Substitutions in a nanobody designed against a bacterial DUF5348 domain-containing protein

The target is a bacterial DUF5348 domain-containing protein, modelled with this sequence: MREGRLGYNCENGRYGLLSMDLWIDTEFHCGECMEVLVDDQWVKTRMEMNLAREWYLVGTPYCGDLEYVRARIPE

The starting nanobody, numbered sequentially rather than by an antibody scheme, is: QGQLVESGGGLVQPGGSLRLSCADAGSLFSTSTLAWYRQAPGKERELVARINSNGRTDYADFVKGRFTISRDNAKSTLYLQMNSLKPEDTAMYYCARRWGGGFEVIYYWGQGTRVTVSA

Folding the sequences together gives this model.
């Protein structure tokens, strides 16, 4: 698992994954799966955008501002 | 399950201050993005301020530094400090918690607390 934090990538208008302030994935698309930390537990989730053009993570409280959410993806 | 209960509203003179509170009995308070919304008579509900789980804040333009959103995760309580109140701030104020549904964002609302700014 490659672990990092979500960060908004202003070059493409999407959230990506950063580790030690370096991009390890520059963009996530709708439907992409990942794990995120929710209340000290890793939760399987999916990146989505609603009609109001807000990014959110399905089955989690993370909606709108996803900056610094701890996330991990398969290697 | 988690209910949102607002308090601290009331009648205040222009230039005055109020501190709104929102108690959240939900188990995910500390990880939730929380917000204050308001609805004046005859208007649509509008965002006032929001605060994410790591403390990042965002304010509507009309706030102009007069209001401060904060959270106390130990008490599961959201606050709105309202200073320099104006008559146009008169509205029902709601706290909100959002959740990522399968196909849309779901909102959980409190019942609201009324703020009236009048001479």
């Amino acid at each position: 698992m490659r672990e990092g934090r979500l960060g908004y990538n202003c070059e493409n208008g999407r959230y990506g994954l950063l580790s030690m302030d370096l991009w390890i994935d520059t963009e996530f698309h709708c439907g992409e799966c990942m794990e995120v930390l929710v209340d000290d537990q890793w939760v399987k989730t999916r990146m989505e955008m609603n009609l109001a053009r807000e990014w959110y993570l399905v089955g989690t409280p993370y909606c709108g501002d996803l900056e610094y959410v701890r996330a991990r993806i398969p290697e | 399950q988690g209910q949102l209960v607002e308090s601290g509203g009331g009648l205040v003179q222009p230039g005055g201050s109020l501190r709104l509170s929102c108690a959240d009995a939900g188990s995910l308070f500390s990880t939730s993005t929380l917000a204050w919304y308001r609805q004046a008579p005859g208007k649509e509900r509008e965002l006032v301020a929001r605060i994410n789980s790591n403390g990042r804040t965002d304010y509507a333009d009309f706030v102009k530094g007069r209001f401060t959103i904060s959270r106390d995760n130990a008490k599961s309580t959201l606050y709105l400090q309202m200073n320099s109140l104006k008559p146009e701030d008169t509205a029902m104020y709601y706290c909100a918690r959002r959740w990522g549904g399968g196909f849309e964002v779901i909102y959980y609302w409190g019942q609201g607390t009324r703020v009236t700014v009048s001479a």

All structures are computed, and changes in binding reflect how a structure prediction rates each interface, not a measurement.

The nanobody mutant T31I/N52F scores above the starting sequence. In CDR1, T31 packs only against target V38, whereas the more hydrophobic isoleucine also reaches target P61 and Y62. In CDR2, N52 gives up a hydrogen bond to target D65, and the new phenylalanine lies against target G64 and D65. Binder N54 takes over as a hydrogen-bond partner for that aspartate and loses its contact with target Y68. Broader nonpolar coverage of the target loop probably explains the gain, although neither substitution is tested alone. This mutant becomes the parent sequence.

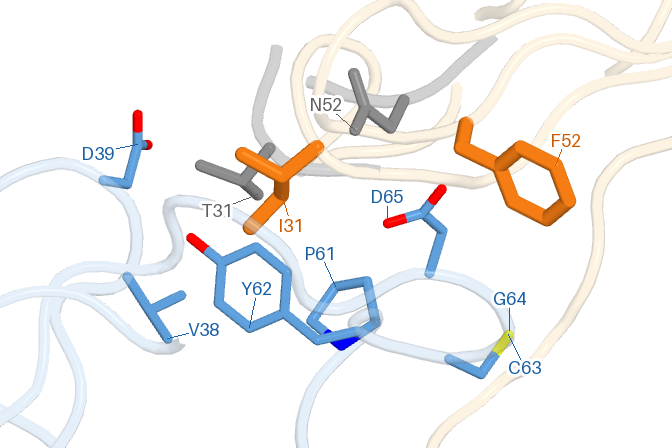
T31I/N52F near target V38, P61, Y62, G64 and D65, with old side chains in gray, new ones in orange and target residues in blue. Here and below, any dashes link polar atoms that lie close in one sampled model; the text follows the consensus of the predictions, so the two can differ.

F103S/V105Y, in CDR3, is strongly disfavored by the calculation and is not kept. In the parent sequence, F103 rests against target N50 and L51, and its backbone hydrogen-bonds to target L51 and Y56, while binder V105 only grazes target N50 and A52. The mutant cannot be placed reliably on the target. Serine may remove packing that supports those backbone bonds, or tyrosine may be too bulky for its site.

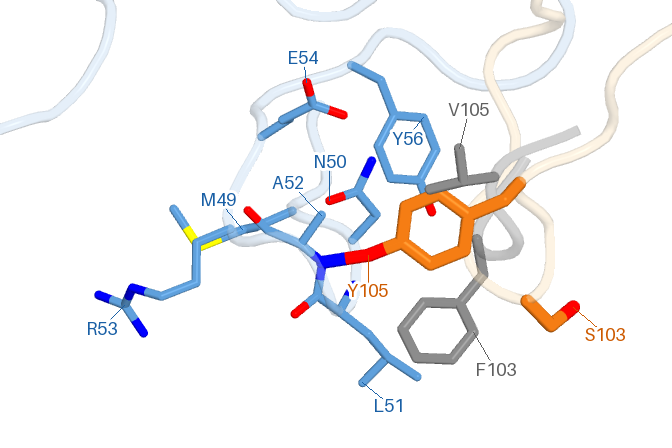
F103S/V105Y beside target N50, L51, A52 and Y56.

The combination L28F/T33S/G100A/G102E is predicted to be beneficial. The clearest changes are in CDR3, where both glycines make only glancing contacts. Binder A100 now packs against target Y56 and forms main-chain hydrogen bonds with target G59 and T60, and binder E102 forms a salt bridge with target R46. Replacing two glycines may also stiffen the loop. In CDR1, F28 adds target V38 to the leucine's contacts with target D39 and P61, while binder position 33 remains peripheral. The contributions cannot be separated here, and all four substitutions enter the parent sequence.

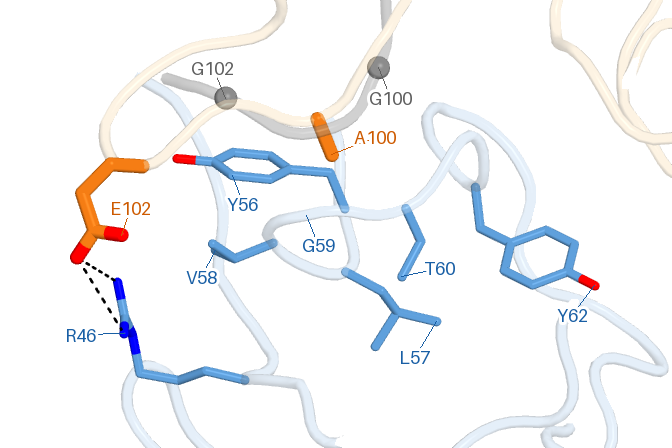
G100A/G102E with target R46, Y56, G59 and T60.

F28W/R98I/E102Q/E104L scores far below the parent sequence. Two salt bridges disappear, from binder R98 to target E54 and from binder E102 to target R46. I98 still packs on target C63, Q102 makes a backbone hydrogen bond to target Y56, and binder S33 gains a hydrogen bond to the backbone of target C63. Binder W28 and L104 touch the same residues as their predecessors, so the lost charge pairs are the likeliest cause. The mutant is dropped.

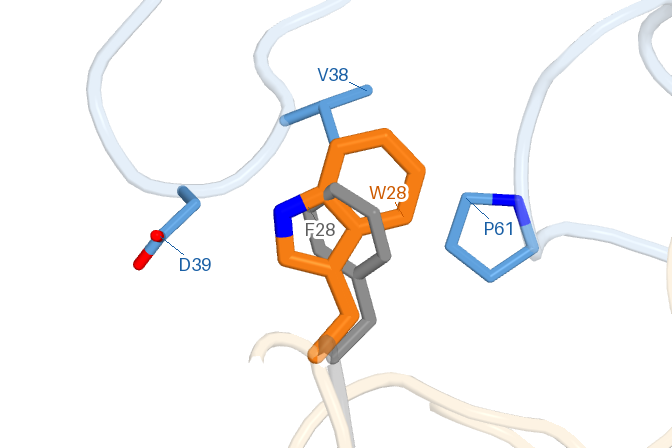
F28W next to target V38, D39 and P61.

The calculation disfavors W99Y/E104L, leaving the parent sequence unchanged. Like the tryptophan, binder Y99 covers target G59, T60 and P61, and it adds a hydrogen bond to the backbone of target G59. Binder position 104 only brushes target Y56 with either side chain. The contacts do not explain the decline, though the larger indole ring may cover this loop better.

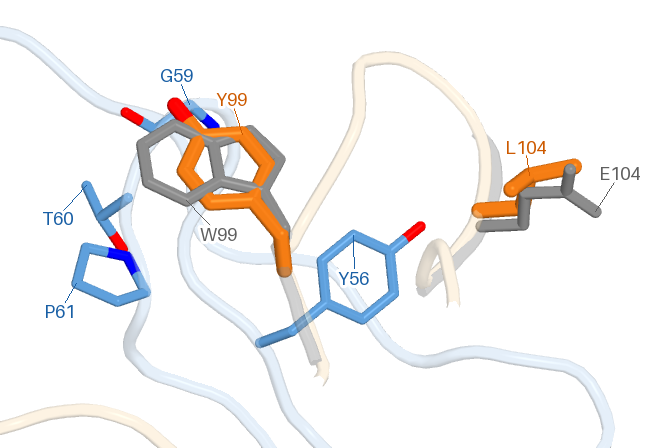
W99Y/E104L with target Y56, G59, T60 and P61.

I31T/E102G, which restores two starting residues, is predicted to be strongly deleterious. Binder T31 keeps contact with target Y62 but loses target P61, and glycine at binder position 102 cannot pair with target R46. New packing between binder R56 and target D65 does not make up the difference. The result suggests that at least one of the two earlier substitutions matters considerably, and both stay in the parent sequence.

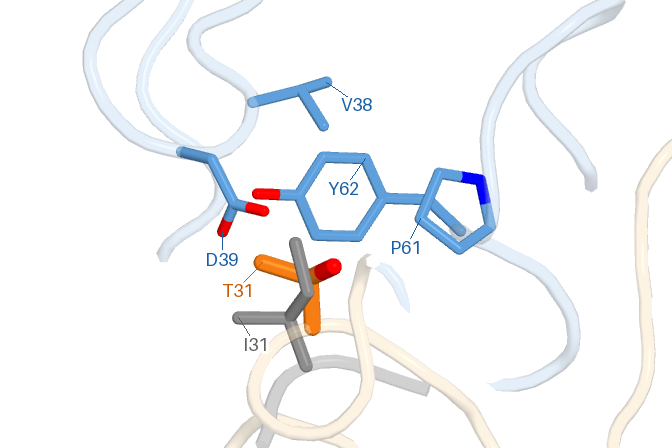
I31T among target V38, D39, P61 and Y62.

The mutant N54D/W99R scores far below the parent sequence and is discarded. No dependable complex is obtained, so any explanation rests on the old contacts. Binder N54 hydrogen-bonds to target D65, and an aspartate there would bring two negative charges together. Arginine at binder position 99 would replace the broad ring over target G59, T60 and P61 with a flexible, charged chain.

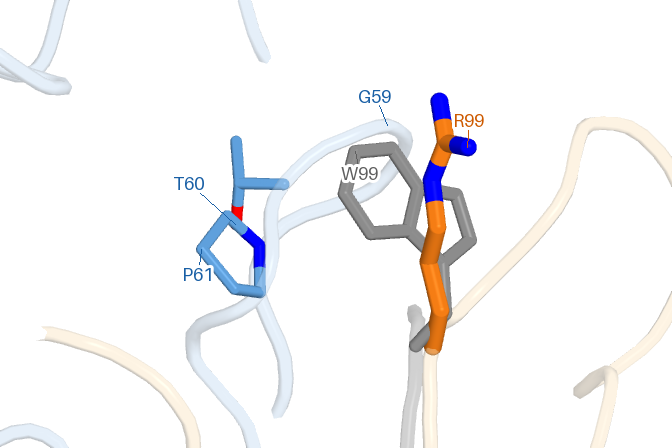
W99R, overlaid on the pose of the parent sequence, with target G59, T60 and P61.

I31L/S33R is heavily disfavored, and its binding mode is unresolved. Binder I31 packs against target P61 and Y62, and the differently branched leucine may fit them less well. Binder S33 sits just within reach of target P61 and C63, where there may be too little room for arginine. Neither substitution is retained.

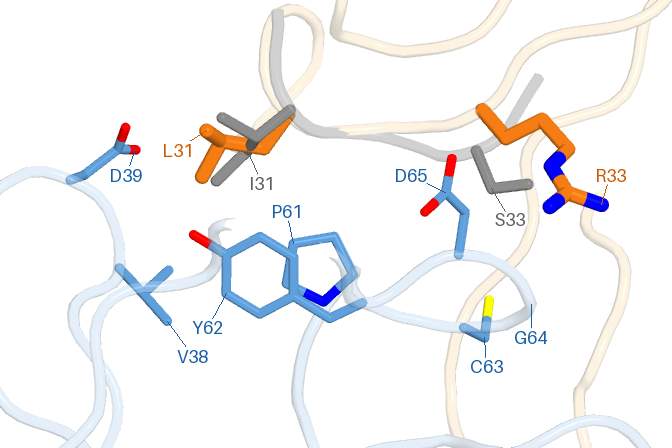
I31L/S33R near target V38, P61, Y62 and C63.

For I31S/F52N/D58N/E102G, the predicted effect is strongly deleterious. Several hydrogen bonds appear: binder S31 bonds to the side chain and backbone of target D39, binder N52 to target D65, and the backbone of binder G102 to target Y56. However, the salt bridge to target R46 is lost, as is the phenylalanine packing on target G64 and D65, and binder positions 28 and 31 no longer pack on target P61. Nearby, binder S53 leaves target Y62, and binder N54 loses its bond to target D65 and joins binder R56 against target Y68. Binder position 58 has no consistent contact in either form. The new polar contacts appear to be a poor exchange for packing and a charge pair, and the parent sequence stands.

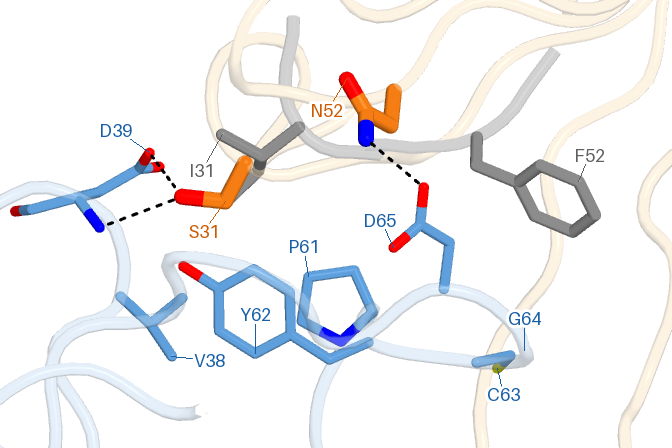
I31S/F52N with target D39, P61, Y62, G64 and D65.

F28L/R50Y is favored by the calculation. The restored leucine at binder position 28 touches target V38, D39 and P61, just as phenylalanine does. In CDR2, R50 gives up a salt bridge to target E54, and the tyrosine makes no lasting contact with the target, while binder R56 gains packing against target D65. These contacts do not readily account for the improvement. Because binder R98 also pairs with target E54, a second arginine may be dispensable. Both substitutions pass into the parent sequence.

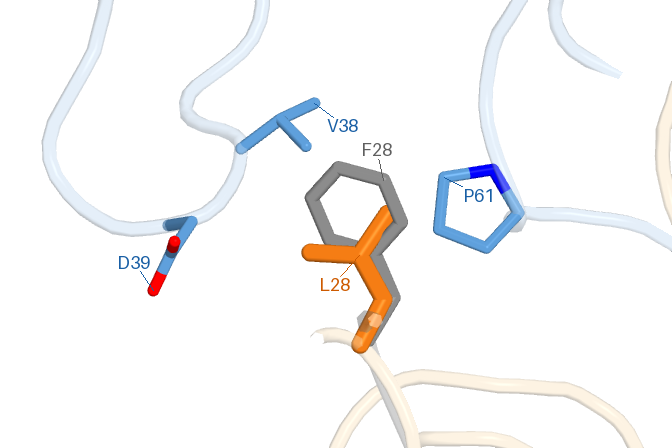
F28L beside target V38, D39 and P61.

S53T/G101A scores below this parent sequence and is set aside. Binder position 53 packs against target Y62 as either serine or threonine, and binder position 101 stays in marginal contact with target Y56 and V58. The only contact lost is between binder L28 and target V38. The added methyl groups may shift the loops, but there is no clear local cause.

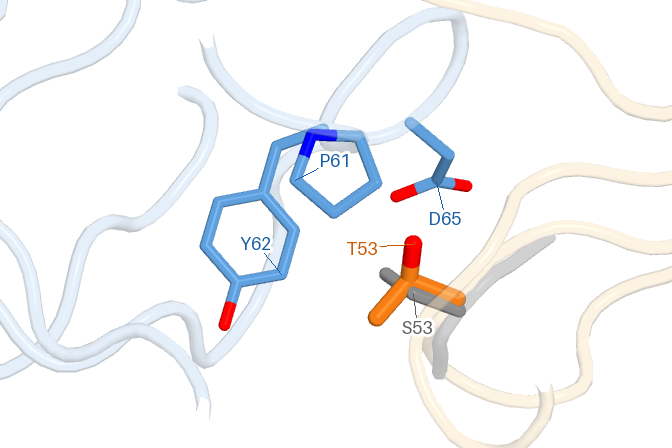
S53T with target P61, Y62 and D65.

Applied to the parent sequence that now carries L28 and Y50, I31S/F52N/D58N/E102G is again strongly disfavored. This time the prediction settles on no reliable arrangement. The substitutions remove the isoleucine on target V38, P61 and Y62, the phenylalanine on target G64 and D65, and the glutamate paired with target R46. These contacts, taken together, seem to matter in both backgrounds, and the mutant is not kept.

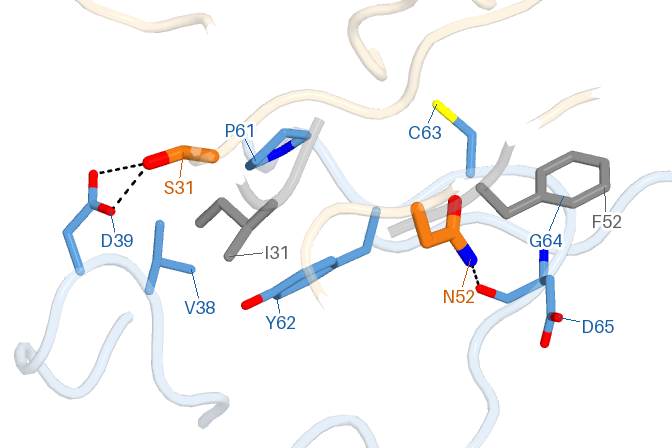
I31S/F52N near target V38, P61, Y62, G64 and D65.

I31V/N54Y is predicted to be highly deleterious and is not adopted. Valine, one carbon smaller than isoleucine, retains target Y62 but loses target V38 and P61. Binder Y54 still hydrogen-bonds to target D65 and packs against target D65, E67 and Y68, but lacks the asparagine's bond to the backbone of target E67. Binder L28 also loses target V38 and P61, and binder F52 loses target G64. The smaller valine, the bulkier tyrosine or both may loosen the nonpolar packing across CDR1 and CDR2.

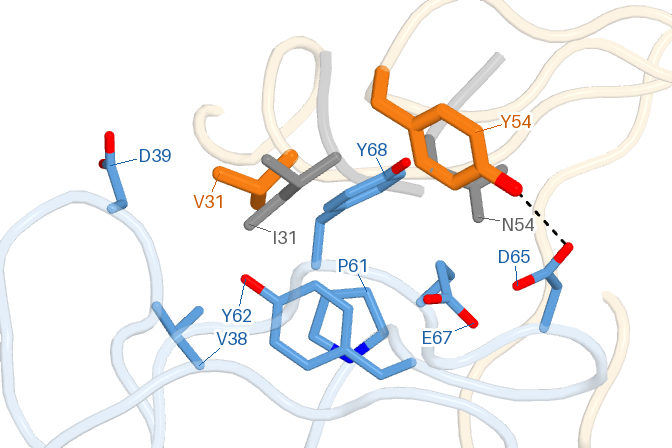
I31V/N54Y with target V38, P61, Y62, D65, E67 and Y68.

The calculation places S32H/W99N far below the parent sequence, which is retained. The mutant has no trustworthy modelled complex. Binder S32 lightly touches target P61, so histidine could crowd that spot, while asparagine offers much less surface than binder W99 to target G59, T60 and P61. All three mutants that replace this tryptophan are disfavored, though each carries a second substitution.

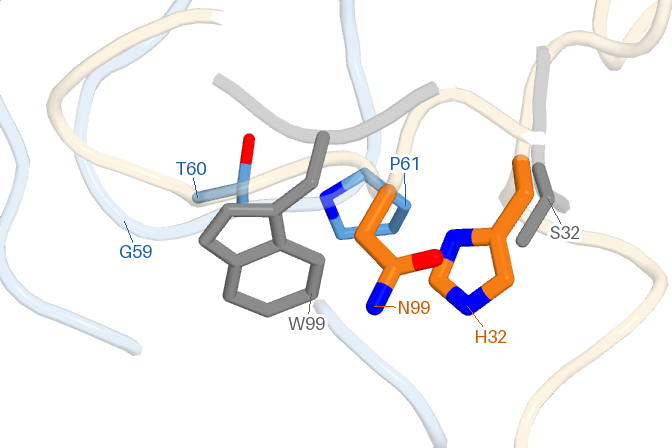
S32H/W99N, superimposed on the pose of the parent sequence, with target G59, T60 and P61.

I31S/F52N/E102G/Y107E scores far below the parent sequence and is rejected, with its position on the target left uncertain. Binder Y107 has no persistent target contact in the parent sequence. Since binder D58 is unchanged here, the common element with the two related mutants is I31S/F52N/E102G. This points again to lost packing on the target loop from P61 to D65 and the lost salt bridge to target R46.

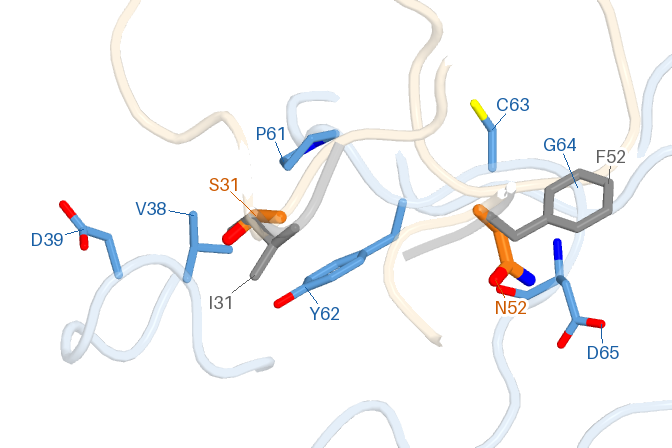
I31S/F52N, laid onto the pose of the parent sequence, with target V38, P61, Y62, G64 and D65.

The pair I31V/S33R is strongly disfavored and yields no reliable pose. Valine would probably fill less of the patch formed by target V38, P61 and Y62, and arginine may not fit where binder S33 skims target P61 and C63. Both S33R mutants score poorly, but both also alter binder I31, so the cause remains ambiguous. The parent sequence is unchanged.

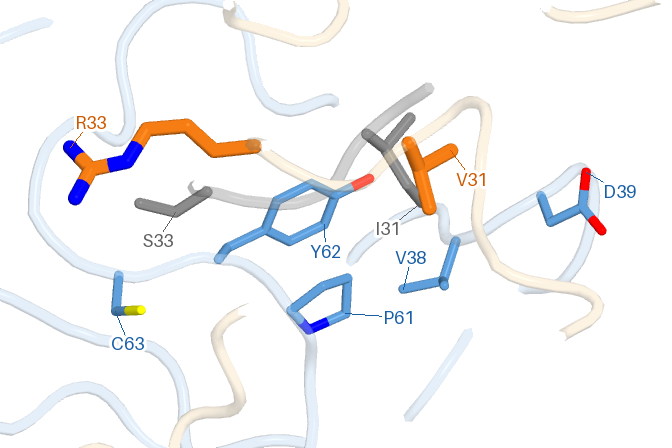
I31V/S33R beside target V38, P61, Y62 and C63.

The best design overall carries T31I/T33S/R50Y/N52F/G100A/G102E. It scores far above the starting nanobody, and its interface is predicted with confidence. Its sequence is: QGQLVESGGGLVQPGGSLRLSCADAGSLFSISSLAWYRQAPGKERELVAYIFSNGRTDYADFVKGRFTISRDNAKSTLYLQMNSLKPEDTAMYYCARRWAGEFEVIYYWGQGTRVTVSA

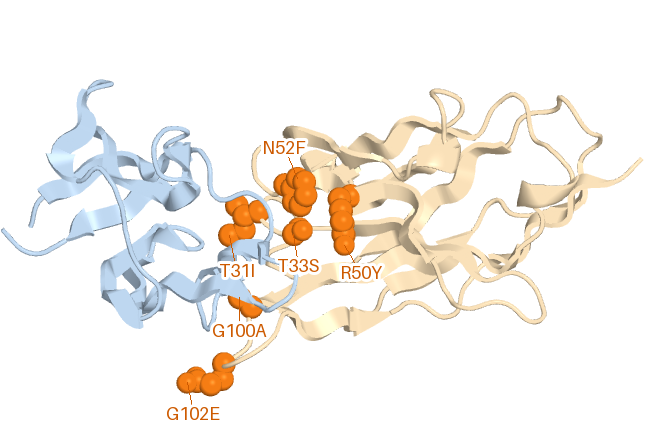
The whole final complex, with the target in pale blue, the binder in pale orange and side chains that differ from the start as orange spheres.

The predictions favor a binder that covers the target loop from G59 to D65 with closely fitting nonpolar side chains. In CDR1, this means isoleucine at 31 against target V38, P61 and Y62, supported by leucine at 28. In CDR2, it means phenylalanine at 52 over target G64 and D65, with serine at 53 against target Y62. In CDR3, it means tryptophan at 99 across target G59 to P61 and alanine at 100, whose backbone bonds to the same loop, with binder F103 and V105 retained beside target Y56.

Around this packing, the predictions favor complementary polar groups: binder E102 for target R46, binder R98 for target E54, and binder N54 and R56 for target D65. A further arginine at binder position 50 appears unnecessary. They disfavor trading the packing at binder positions 31, 52 and 99 for hydrogen bonds, removing the charges at 98 and 102, adding bulk at 32 or 33, and placing an acid beside target D65. Because every mutant combines substitutions, these preferences for individual positions remain inferences.